Side-chain substitutions in an antibody against a bacterial DUF86 protein

The surface that the antibody covers on this bacterial DUF86 domain-containing protein is mostly helical, with isoleucines, alanines and a glycine lying among charged side chains and a few loop residues. The binder is an Fv, comprising heavy and light variable domains. All structures here are models, and every effect on binding is a prediction drawn from them, not a measurement.

Target sequence: MDAMILNIERACQAAIDLAQHLVAENHLGAPQSSAELFILLKKVNILSEETTRAMIAMTGFRNVAIHEYRELEIDILRAIAEKEYQSLISFCREAGVKIVV

Starting design: VH: EVQLVESGGGLIQPGGSLRLSCAASGLTVEDNIISWVRQAPGKGLEWVSVLVYRGLSDYAGSVKGRFTISRDNSKNTLYLQMNSLRAEDTAVYYCARSYALQFFDVWGQGTTVTVSS VL: DIQMTQSPSSLSASVGDRVTITCRASQSIDDDLNWYQQKPGKAPKLLIYAATVLDSGVPSRFSGSGSGTDFTLTISSLQPEDFATYYCQQSFDGFSPTFGPGTKVDIK

Here is the predicted structure of the unmutated complex.
Amino acid sequence: MDAMILNIERACQAAIDLAQHLVAENHLGAPQSSAELFILLKKVNILSEETTRAMIAMTGFRNVAIHEYRELEIDILRAIAEKEYQSLISFCREAGVKIVV
Amino acid sequence: EVQLVESGGGLIQPGGSLRLSCAASGLTVEDNIISWVRQAPGKGLEWVSVLVYRGLSDYAGSVKGRFTISRDNSKNTLYLQMNSLRAEDTAVYYCARSYALQFFDVWGQGTTVTVSS
Amino acid sequence: DIQMTQSPSSLSASVGDRVTITCRASQSIDDDLNWYQQKPGKAPKLLIYAATVLDSGVPSRFSGSGSGTDFTLTISSLQPEDFATYYCQQSFDGFSPTFGPGTKVDIK
Repeated sequence: MDAMILNIERACQAAIDLAQHLVAENHLGAPQSSAELFILLKKVNILSEETTRAMIAMTGFRNVAIHEYRELEIDILRAIAEKEYQSLISFCREAGVKIVV
Repeated sequence: EVQLVESGGGLIQPGGSLRLSCAASGLTVEDNIISWVRQAPGKGLEWVSVLVYRGLSDYAGSVKGRFTISRDNSKNTLYLQMNSLRAEDTAVYYCARSYALQFFDVWGQGTTVTVSS
Repeated sequence: DIQMTQSPSSLSASVGDRVTITCRASQSIDDDLNWYQQKPGKAPKLLIYAATVLDSGVPSRFSGSGSGTDFTLTISSLQPEDFATYYCQQSFDGFSPTFGPGTKVDIK
């Protein structure tokens, strides 16, 4: 598996874990999906609409990345991953987490 | 306001060629994933082609080898060059922004291509 | 390719009715399912993505449910502006997205 794709998968899972923590800490309910996690955080204004949308899309993109092996699609997946990691930065900023690069 | 506007449709004989344009405003075509999606008369929607970052592209099997997607960043415009047109290519052609290959959240109003003798 | 089917192909309903449309995928697509509304002569408009998430500005009378292979779009109280054709679309195979054949909702 391409290292960039694996890093996106791990970063997405870390964001989901942080979102789960925030939902529990703020007593926002028992979400049934990753998408619901981000929606609950939006409803209480922890996340903006744009960041919520981007994070939901990115978790779906993770699923596409896991399934695709063909050479052309790998290049496309890498290009998307490199562009979309900005959504993770926005999520961390809005959740109050500092990013050390 | 994000807007996509298609043009270049028309009536063409089988075997002919057309180039469709998709002019963007409120987003830059270089920084976005934009697809062509078509709809034959009275039928559903069919994905045709996508242009992603760095000029990478992909095509539906039904058009591969005949259609070429491209862009001109200075004009903020996406193109679909359609060659060797067939009657089954008759459709309204939409350009649509794809959000990380997950959904099409911005659509143009479409341009009509009719391929008939 | 992942084939998408929709049921019913058309329906007639009155303003205020609850309307339910189903979509089925030929294989599991997790929650990678979107819904679009299209009015005659107009482009499709995104309603719901990730099976359940309403796009910005979409009225709360629309809702989506399901995962895996079976999905439902529900309009809890049909309004005059909701008479349209509704399409589901899978994004599980991001390099070969496919749409359902559509469900036309007509005024009774």

Numbering runs sequentially along each chain rather than by an antibody scheme. Binder residues are marked heavy or light, and all others belong to the target. Each variant is built on, and compared with, the best design so far, called the incumbent.

The first variant has arginine in place of heavy Leu101, which rests on Ile80, and leucine in place of light Phe92, which lies against His67. It comes out behind in the prediction. No reliable bound arrangement emerges, so contacts cannot explain the result, although a charge beside Ile80 is plausibly costly.

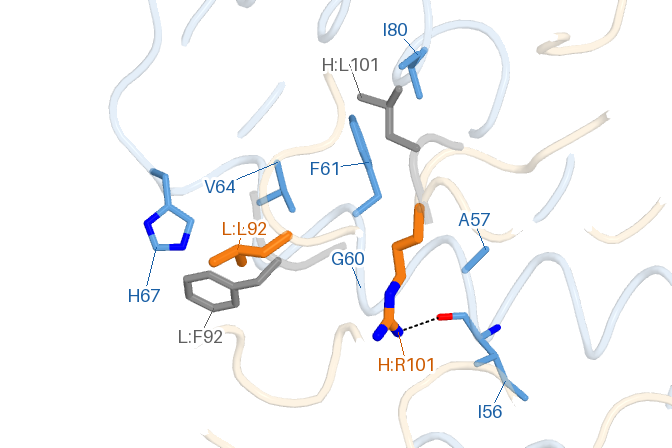
Arginine for heavy Leu101 and leucine for light Phe92 near Ile80 and His67, with old side chains gray, new ones orange and target residues blue. In every panel, a dashed line is a polar contact in that particular model; some don't hold up in repeat predictions, and the text doesn't count them.

Next, leucine goes in place of heavy Gln102, which covers Ala57 and Gly60, and glutamine in place of light Tyr49, a framework residue against Ile56. The prediction puts this pair behind. Leucine keeps both contacts, but glutamine only grazes Arg53 and Ile56, and several heavy-chain contacts lapse. Losing the aromatic cover over Ile56 may contribute.

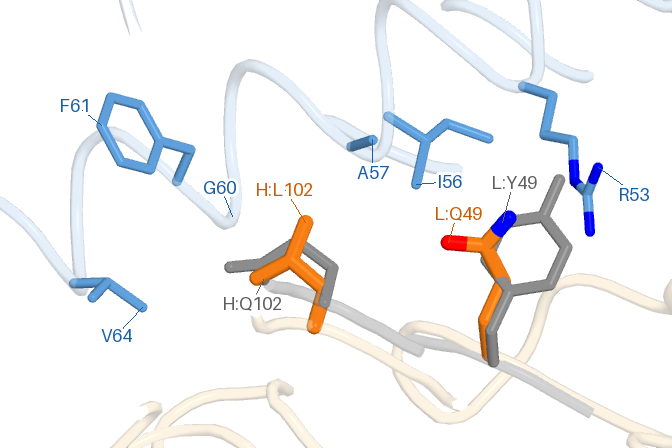
Leucine for heavy Gln102 and glutamine for light Tyr49, with Arg53, Ile56, Ala57 and Gly60.

With isoleucine in place of heavy Leu56, which meets Asp75 and Ile76, the design comes out level. The new side chain touches the same two residues, suggesting that either branching pattern serves.

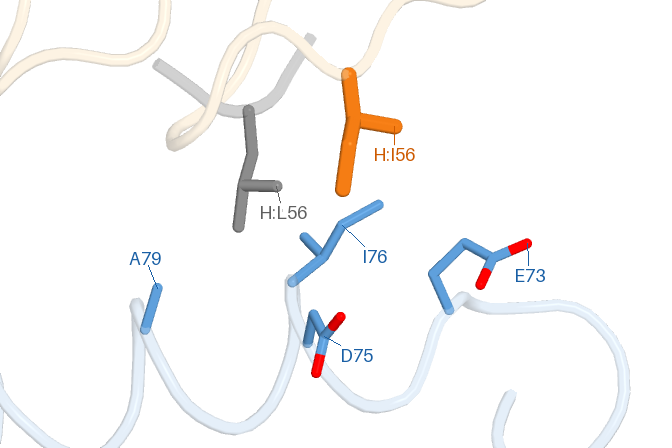
Isoleucine for heavy Leu56 beside Asp75 and Ile76.

Heavy Asp58 sits near the like-charged Glu73, while light Phe95 contacts Val64, Glu73, Ile76 and Leu77. Serine in place of the former and tyrosine in place of the latter leave the prediction about even. Serine makes no lasting contact, and tyrosine shifts to Leu72 and Ile76. Any relief of repulsion may be offset by the altered packing.

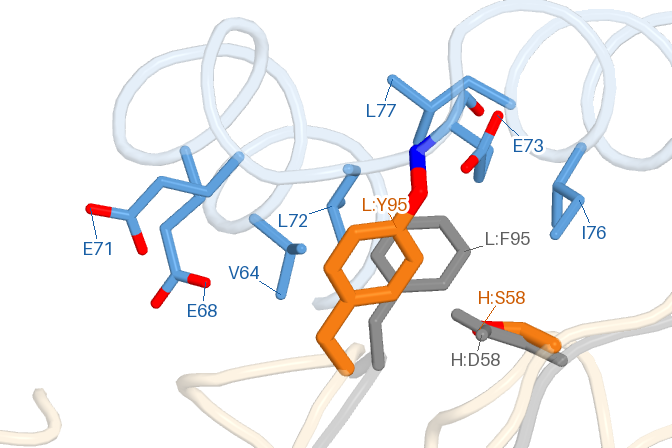
Tyrosine for light Phe95 and serine for heavy Asp58, with Leu72, Glu73, Ile76 and Leu77.

Tryptophan in place of heavy Phe103, a CDR-H3 residue against Arg53 and Ala57, comes out ahead in the prediction and gives a new incumbent. The indole spans Ile56 and Ala57, heavy Tyr99 gains contact with Arg53, and heavy Arg97 no longer crowds that positive charge. The larger ring probably covers this nonpolar stretch of helix more fully.

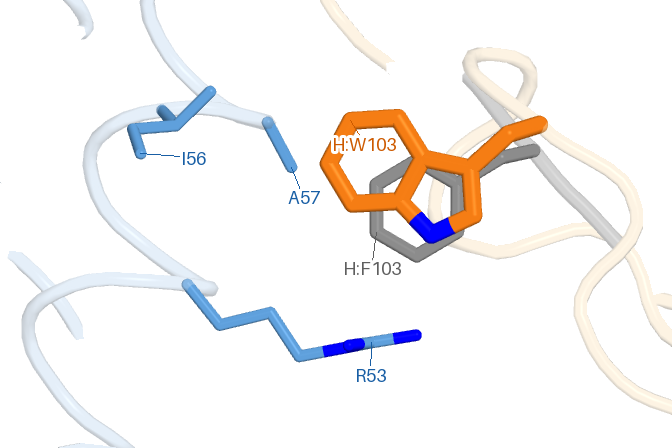
Tryptophan for heavy Phe103 beside Arg53, Ile56 and Ala57.

The next variant carries proline in place of heavy Asp105, which forms a salt bridge with Arg53, and leucine in place of light Ala50, which skims Ala35 and Ile56. It falls behind. Proline has no stable target contact, and leucine merely brushes Ala35 and Thr59, so an ion pair seems to be surrendered for little return.

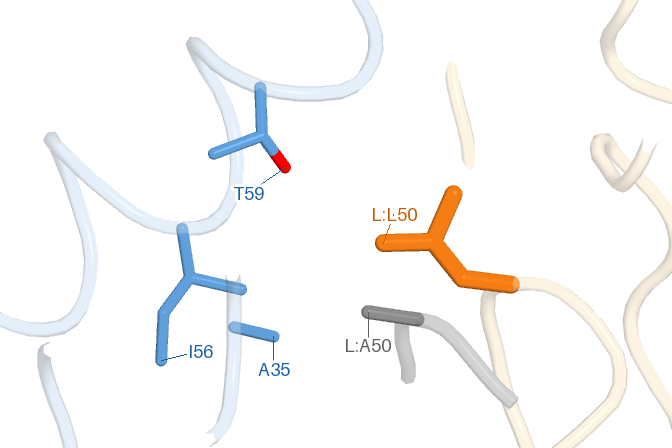
Leucine for light Ala50 near Ala35, Ile56 and Thr59.

Lysine in place of heavy Trp103, the ring over Ile56 and Ala57, comes out far behind in the prediction. The model finds no dependable pose. A flexible cation is presumably a poor match for a nonpolar patch bordered by Arg53.

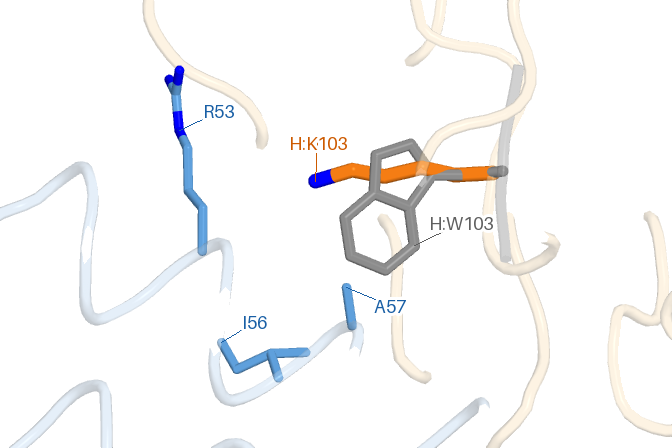
Lysine for heavy Trp103, with Arg53, Ile56 and Ala57.

Isoleucine in place of heavy Asp105, the partner of Arg53, is combined with glutamate in place of light Phe92, now against Asn63 and His67. This variant ends up behind. Isoleucine touches Arg53 but cannot pair with its charge, and glutamate only grazes Asn63, Val64 and His67. Either loss could be responsible.

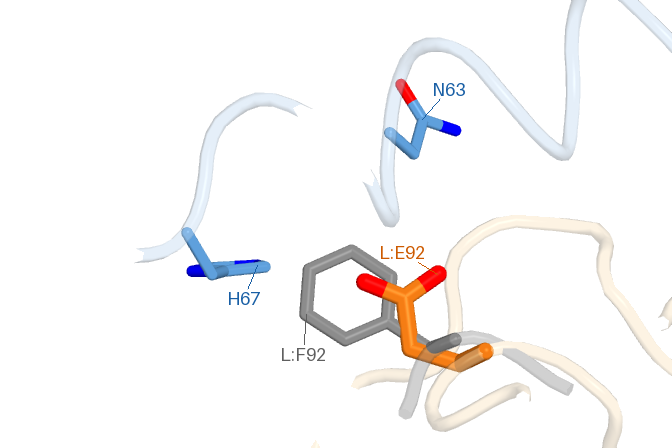
Glutamate for light Phe92 beside Asn63 and His67.

Glutamate then goes in place of light Asp31, which just reaches Ser33, and leucine in place of light Phe95, which contacts Val64, Tyr69, Glu73, Ile76 and Leu77. The pair comes out ahead, and both substitutions join heavy Trp103 in the incumbent. The longer acid settles against Ser33, while leucine retains Tyr69, Glu73 and Leu77. The smaller side chain may fit more easily, but the credit cannot be divided.

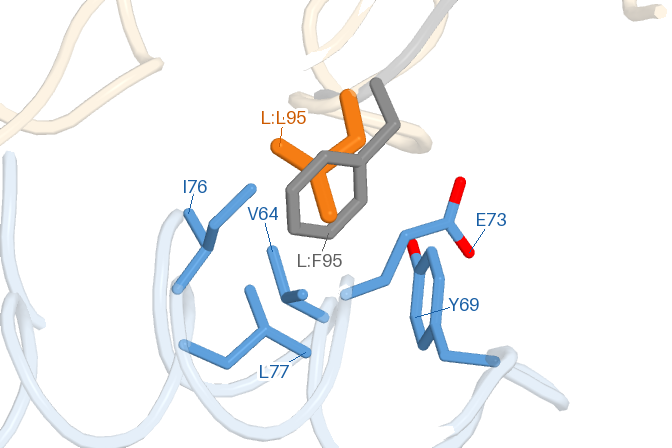
Leucine for light Phe95, with Val64, Tyr69, Glu73, Ile76 and Leu77.

Another variant has histidine in place of heavy Asp58, near Glu73, and proline in place of light Tyr49, which leans on Arg53 and Ile56. The prediction places it behind the incumbent. Histidine scarcely reaches Ile76, proline holds no contact, and light Leu95 slips off Tyr69 and Leu77. Removal of the tyrosine ring is again a plausible cause.

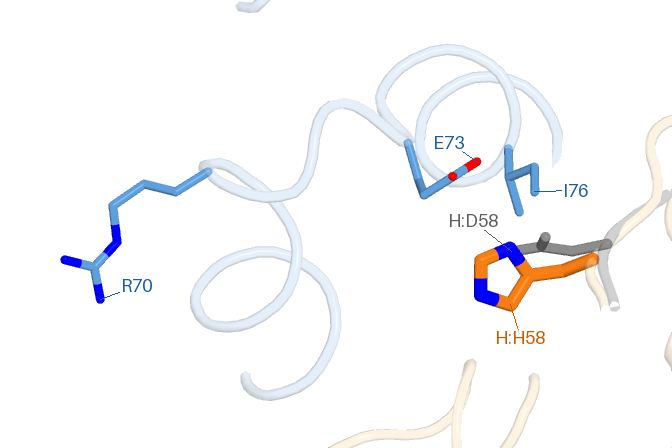
Histidine for heavy Asp58 near Arg70, Glu73 and Ile76.

Asparagine in place of the same heavy Asp58 accompanies tryptophan in place of light Leu95, which lies against Tyr69, Glu73 and Leu77. Together they come out behind. Asparagine finds no regular partner, while tryptophan moves to Glu68 and Leu72 and hydrogen-bonds to Glu71. Heavy Arg54 loses its salt bridge with Glu82, which suggests that the bulky ring may displace the binder.

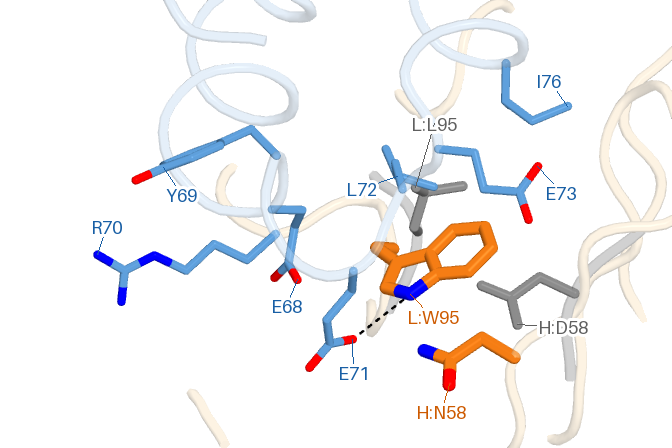
Tryptophan for light Leu95 and asparagine for heavy Asp58, with Glu68, Glu71, Leu72 and Glu73.

With methionine in place of heavy Leu101, on Ile80, and serine in place of light Gly94, which skims Tyr69, the design moves ahead in the prediction. Both are carried forward. Methionine stays on Ile80, serine brushes Phe61, and heavy Asp58 gains Leu72, while some light-chain contact with Asn63 is lost. These small changes do not clearly explain the gain.

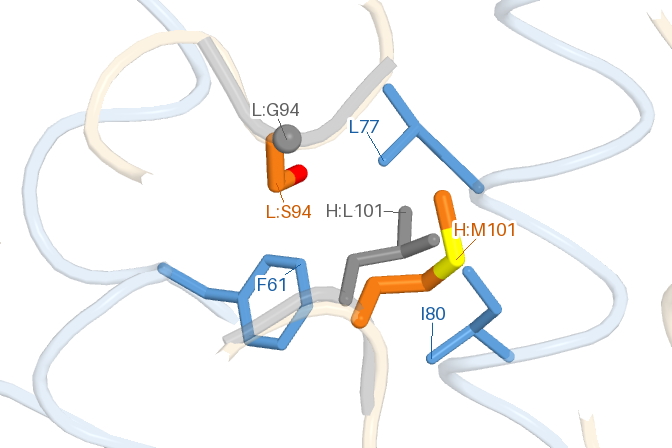
Methionine for heavy Leu101 and serine for light Gly94, with Phe61, Leu77 and Ile80.

Heavy Tyr99 lies across Arg53, Ala54 and Ala57 and hydrogen-bonds to the Ala54 backbone, while light Asp30 hydrogen-bonds to Asn63. Glycine in place of the tyrosine, with asparagine in place of the aspartate, comes out far behind. Asparagine preserves its bond, whereas glycine retains only a glancing contact with Ala57. The missing ring is the likelier cause, perhaps compounded by a looser loop.

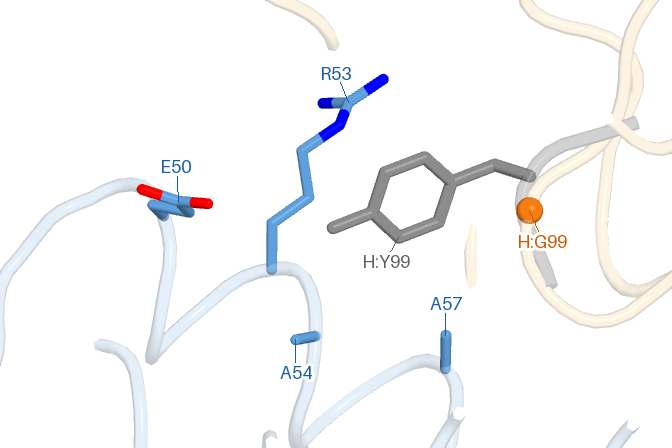
Glycine for heavy Tyr99, with Arg53, Ala54 and Ala57.

Isoleucine in place of heavy Val52, against Ile76, is paired with glutamate in place of light Asp30, bonded to Asn63. This variant trails in the prediction. Both contacts survive, but the heavy chain loses others with Leu72, Ile80 and Glu84. The added bulk may push neighbouring residues off the target.

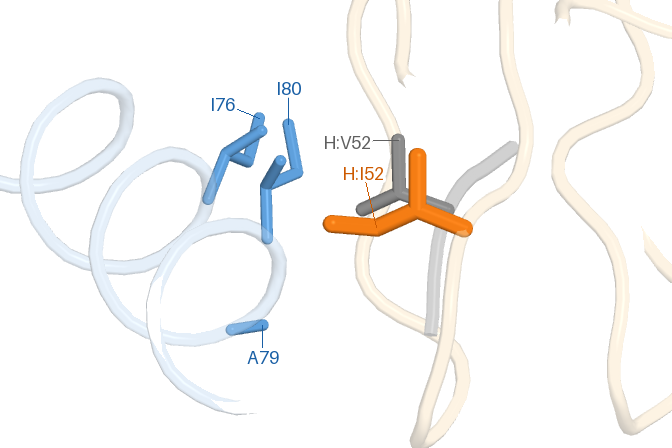
Isoleucine for heavy Val52 near Ile76, Ala79 and Ile80.

Heavy Tyr53 covers Ala79, Ile80 and Lys83 and hydrogen-bonds to Glu84, whereas light Ser94 hardly reaches Phe61. Threonine in place of the first and tryptophan in place of the second leave the design behind. Tryptophan gains a hold on Phe61 and Leu77, but threonine only grazes Ala79. The new packing apparently fails to repay the loss of the tyrosine.

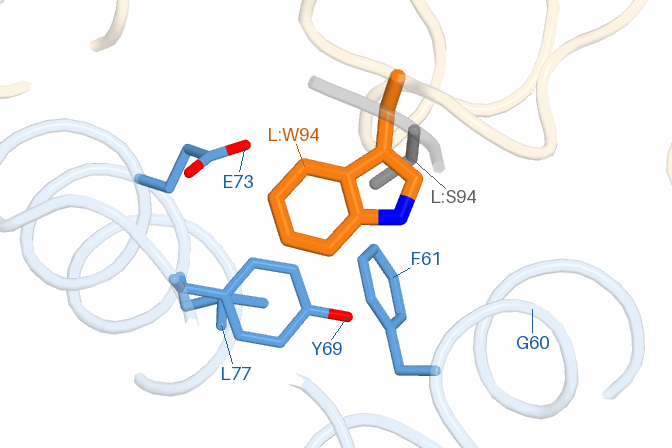
Tryptophan for light Ser94 beside Phe61 and Leu77.

Serine in place of heavy Ala100, against Glu84, and methionine in place of light Ala50, which skims Ala35 and Ile56, come out level with the incumbent, which is retained. Serine hydrogen-bonds to Glu84 and methionine rests on Ile56. The cost of desolvating the hydroxyl and ordering a flexible side chain may cancel these gains.

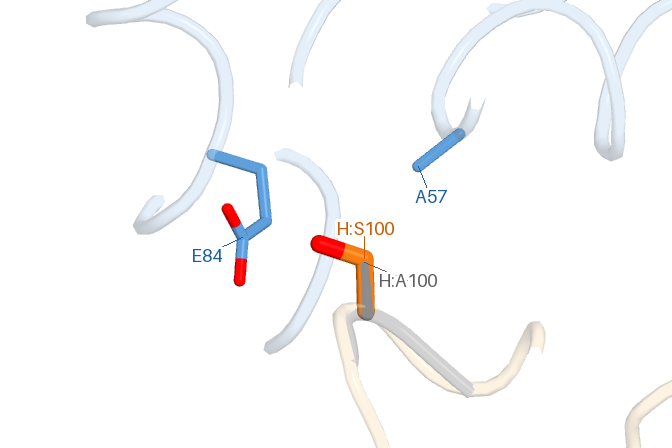
Serine for heavy Ala100, with Ala57 and Glu84.

The best design overall carries heavy Met101 and Trp103 with light Glu31, Ser94 and Leu95. It comes out far ahead of the starting design in the prediction, with a confidently modelled interface, although the contact between light Glu31 and Ser33 is no longer evident.

Final design: VH: EVQLVESGGGLIQPGGSLRLSCAASGLTVEDNIISWVRQAPGKGLEWVSVLVYRGLSDYAGSVKGRFTISRDNSKNTLYLQMNSLRAEDTAVYYCARSYAMQWFDVWGQGTTVTVSS VL: DIQMTQSPSSLSASVGDRVTITCRASQSIDEDLNWYQQKPGKAPKLLIYAATVLDSGVPSRFSGSGSGTDFTLTISSLQPEDFATYYCQQSFDSLSPTFGPGTKVDIK

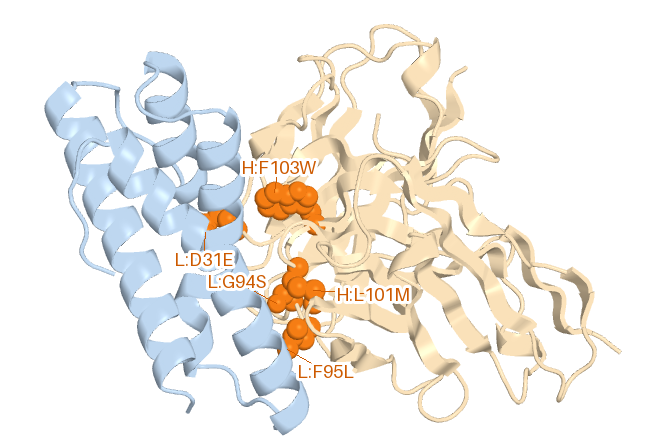
The final complex, with the target pale blue, the binder pale orange and side chains that differ from the start shown as orange spheres.

Against this target, the predictions favor aromatic cover of the helix from Arg53 to Ala57. The clearest case is tryptophan at heavy 103, supported by tyrosines at heavy 99 and light 49. Around Ile76 and Ile80, they favor tyrosine at heavy 53, valine at heavy 52, leucine or isoleucine at heavy 56, and methionine at heavy 101. Light 95 appears to suit leucine, and light 92 its phenylalanine against His67, though evidence from paired substitutions remains tentative.

Around this packing, the favored design pairs heavy Asp105 and light Asp55 with Arg53, heavy Asp31 with Lys83, and heavy Arg54 with Glu82. Heavy Asp58 bridges to Arg70 despite its nearness to Glu73, and no variant replacing it comes out ahead. The predictions argue against positive charge at heavy 101 or 103, stripping away the tyrosine rings, giving up the acid at heavy 105, and placing a side chain as large as tryptophan at light 95.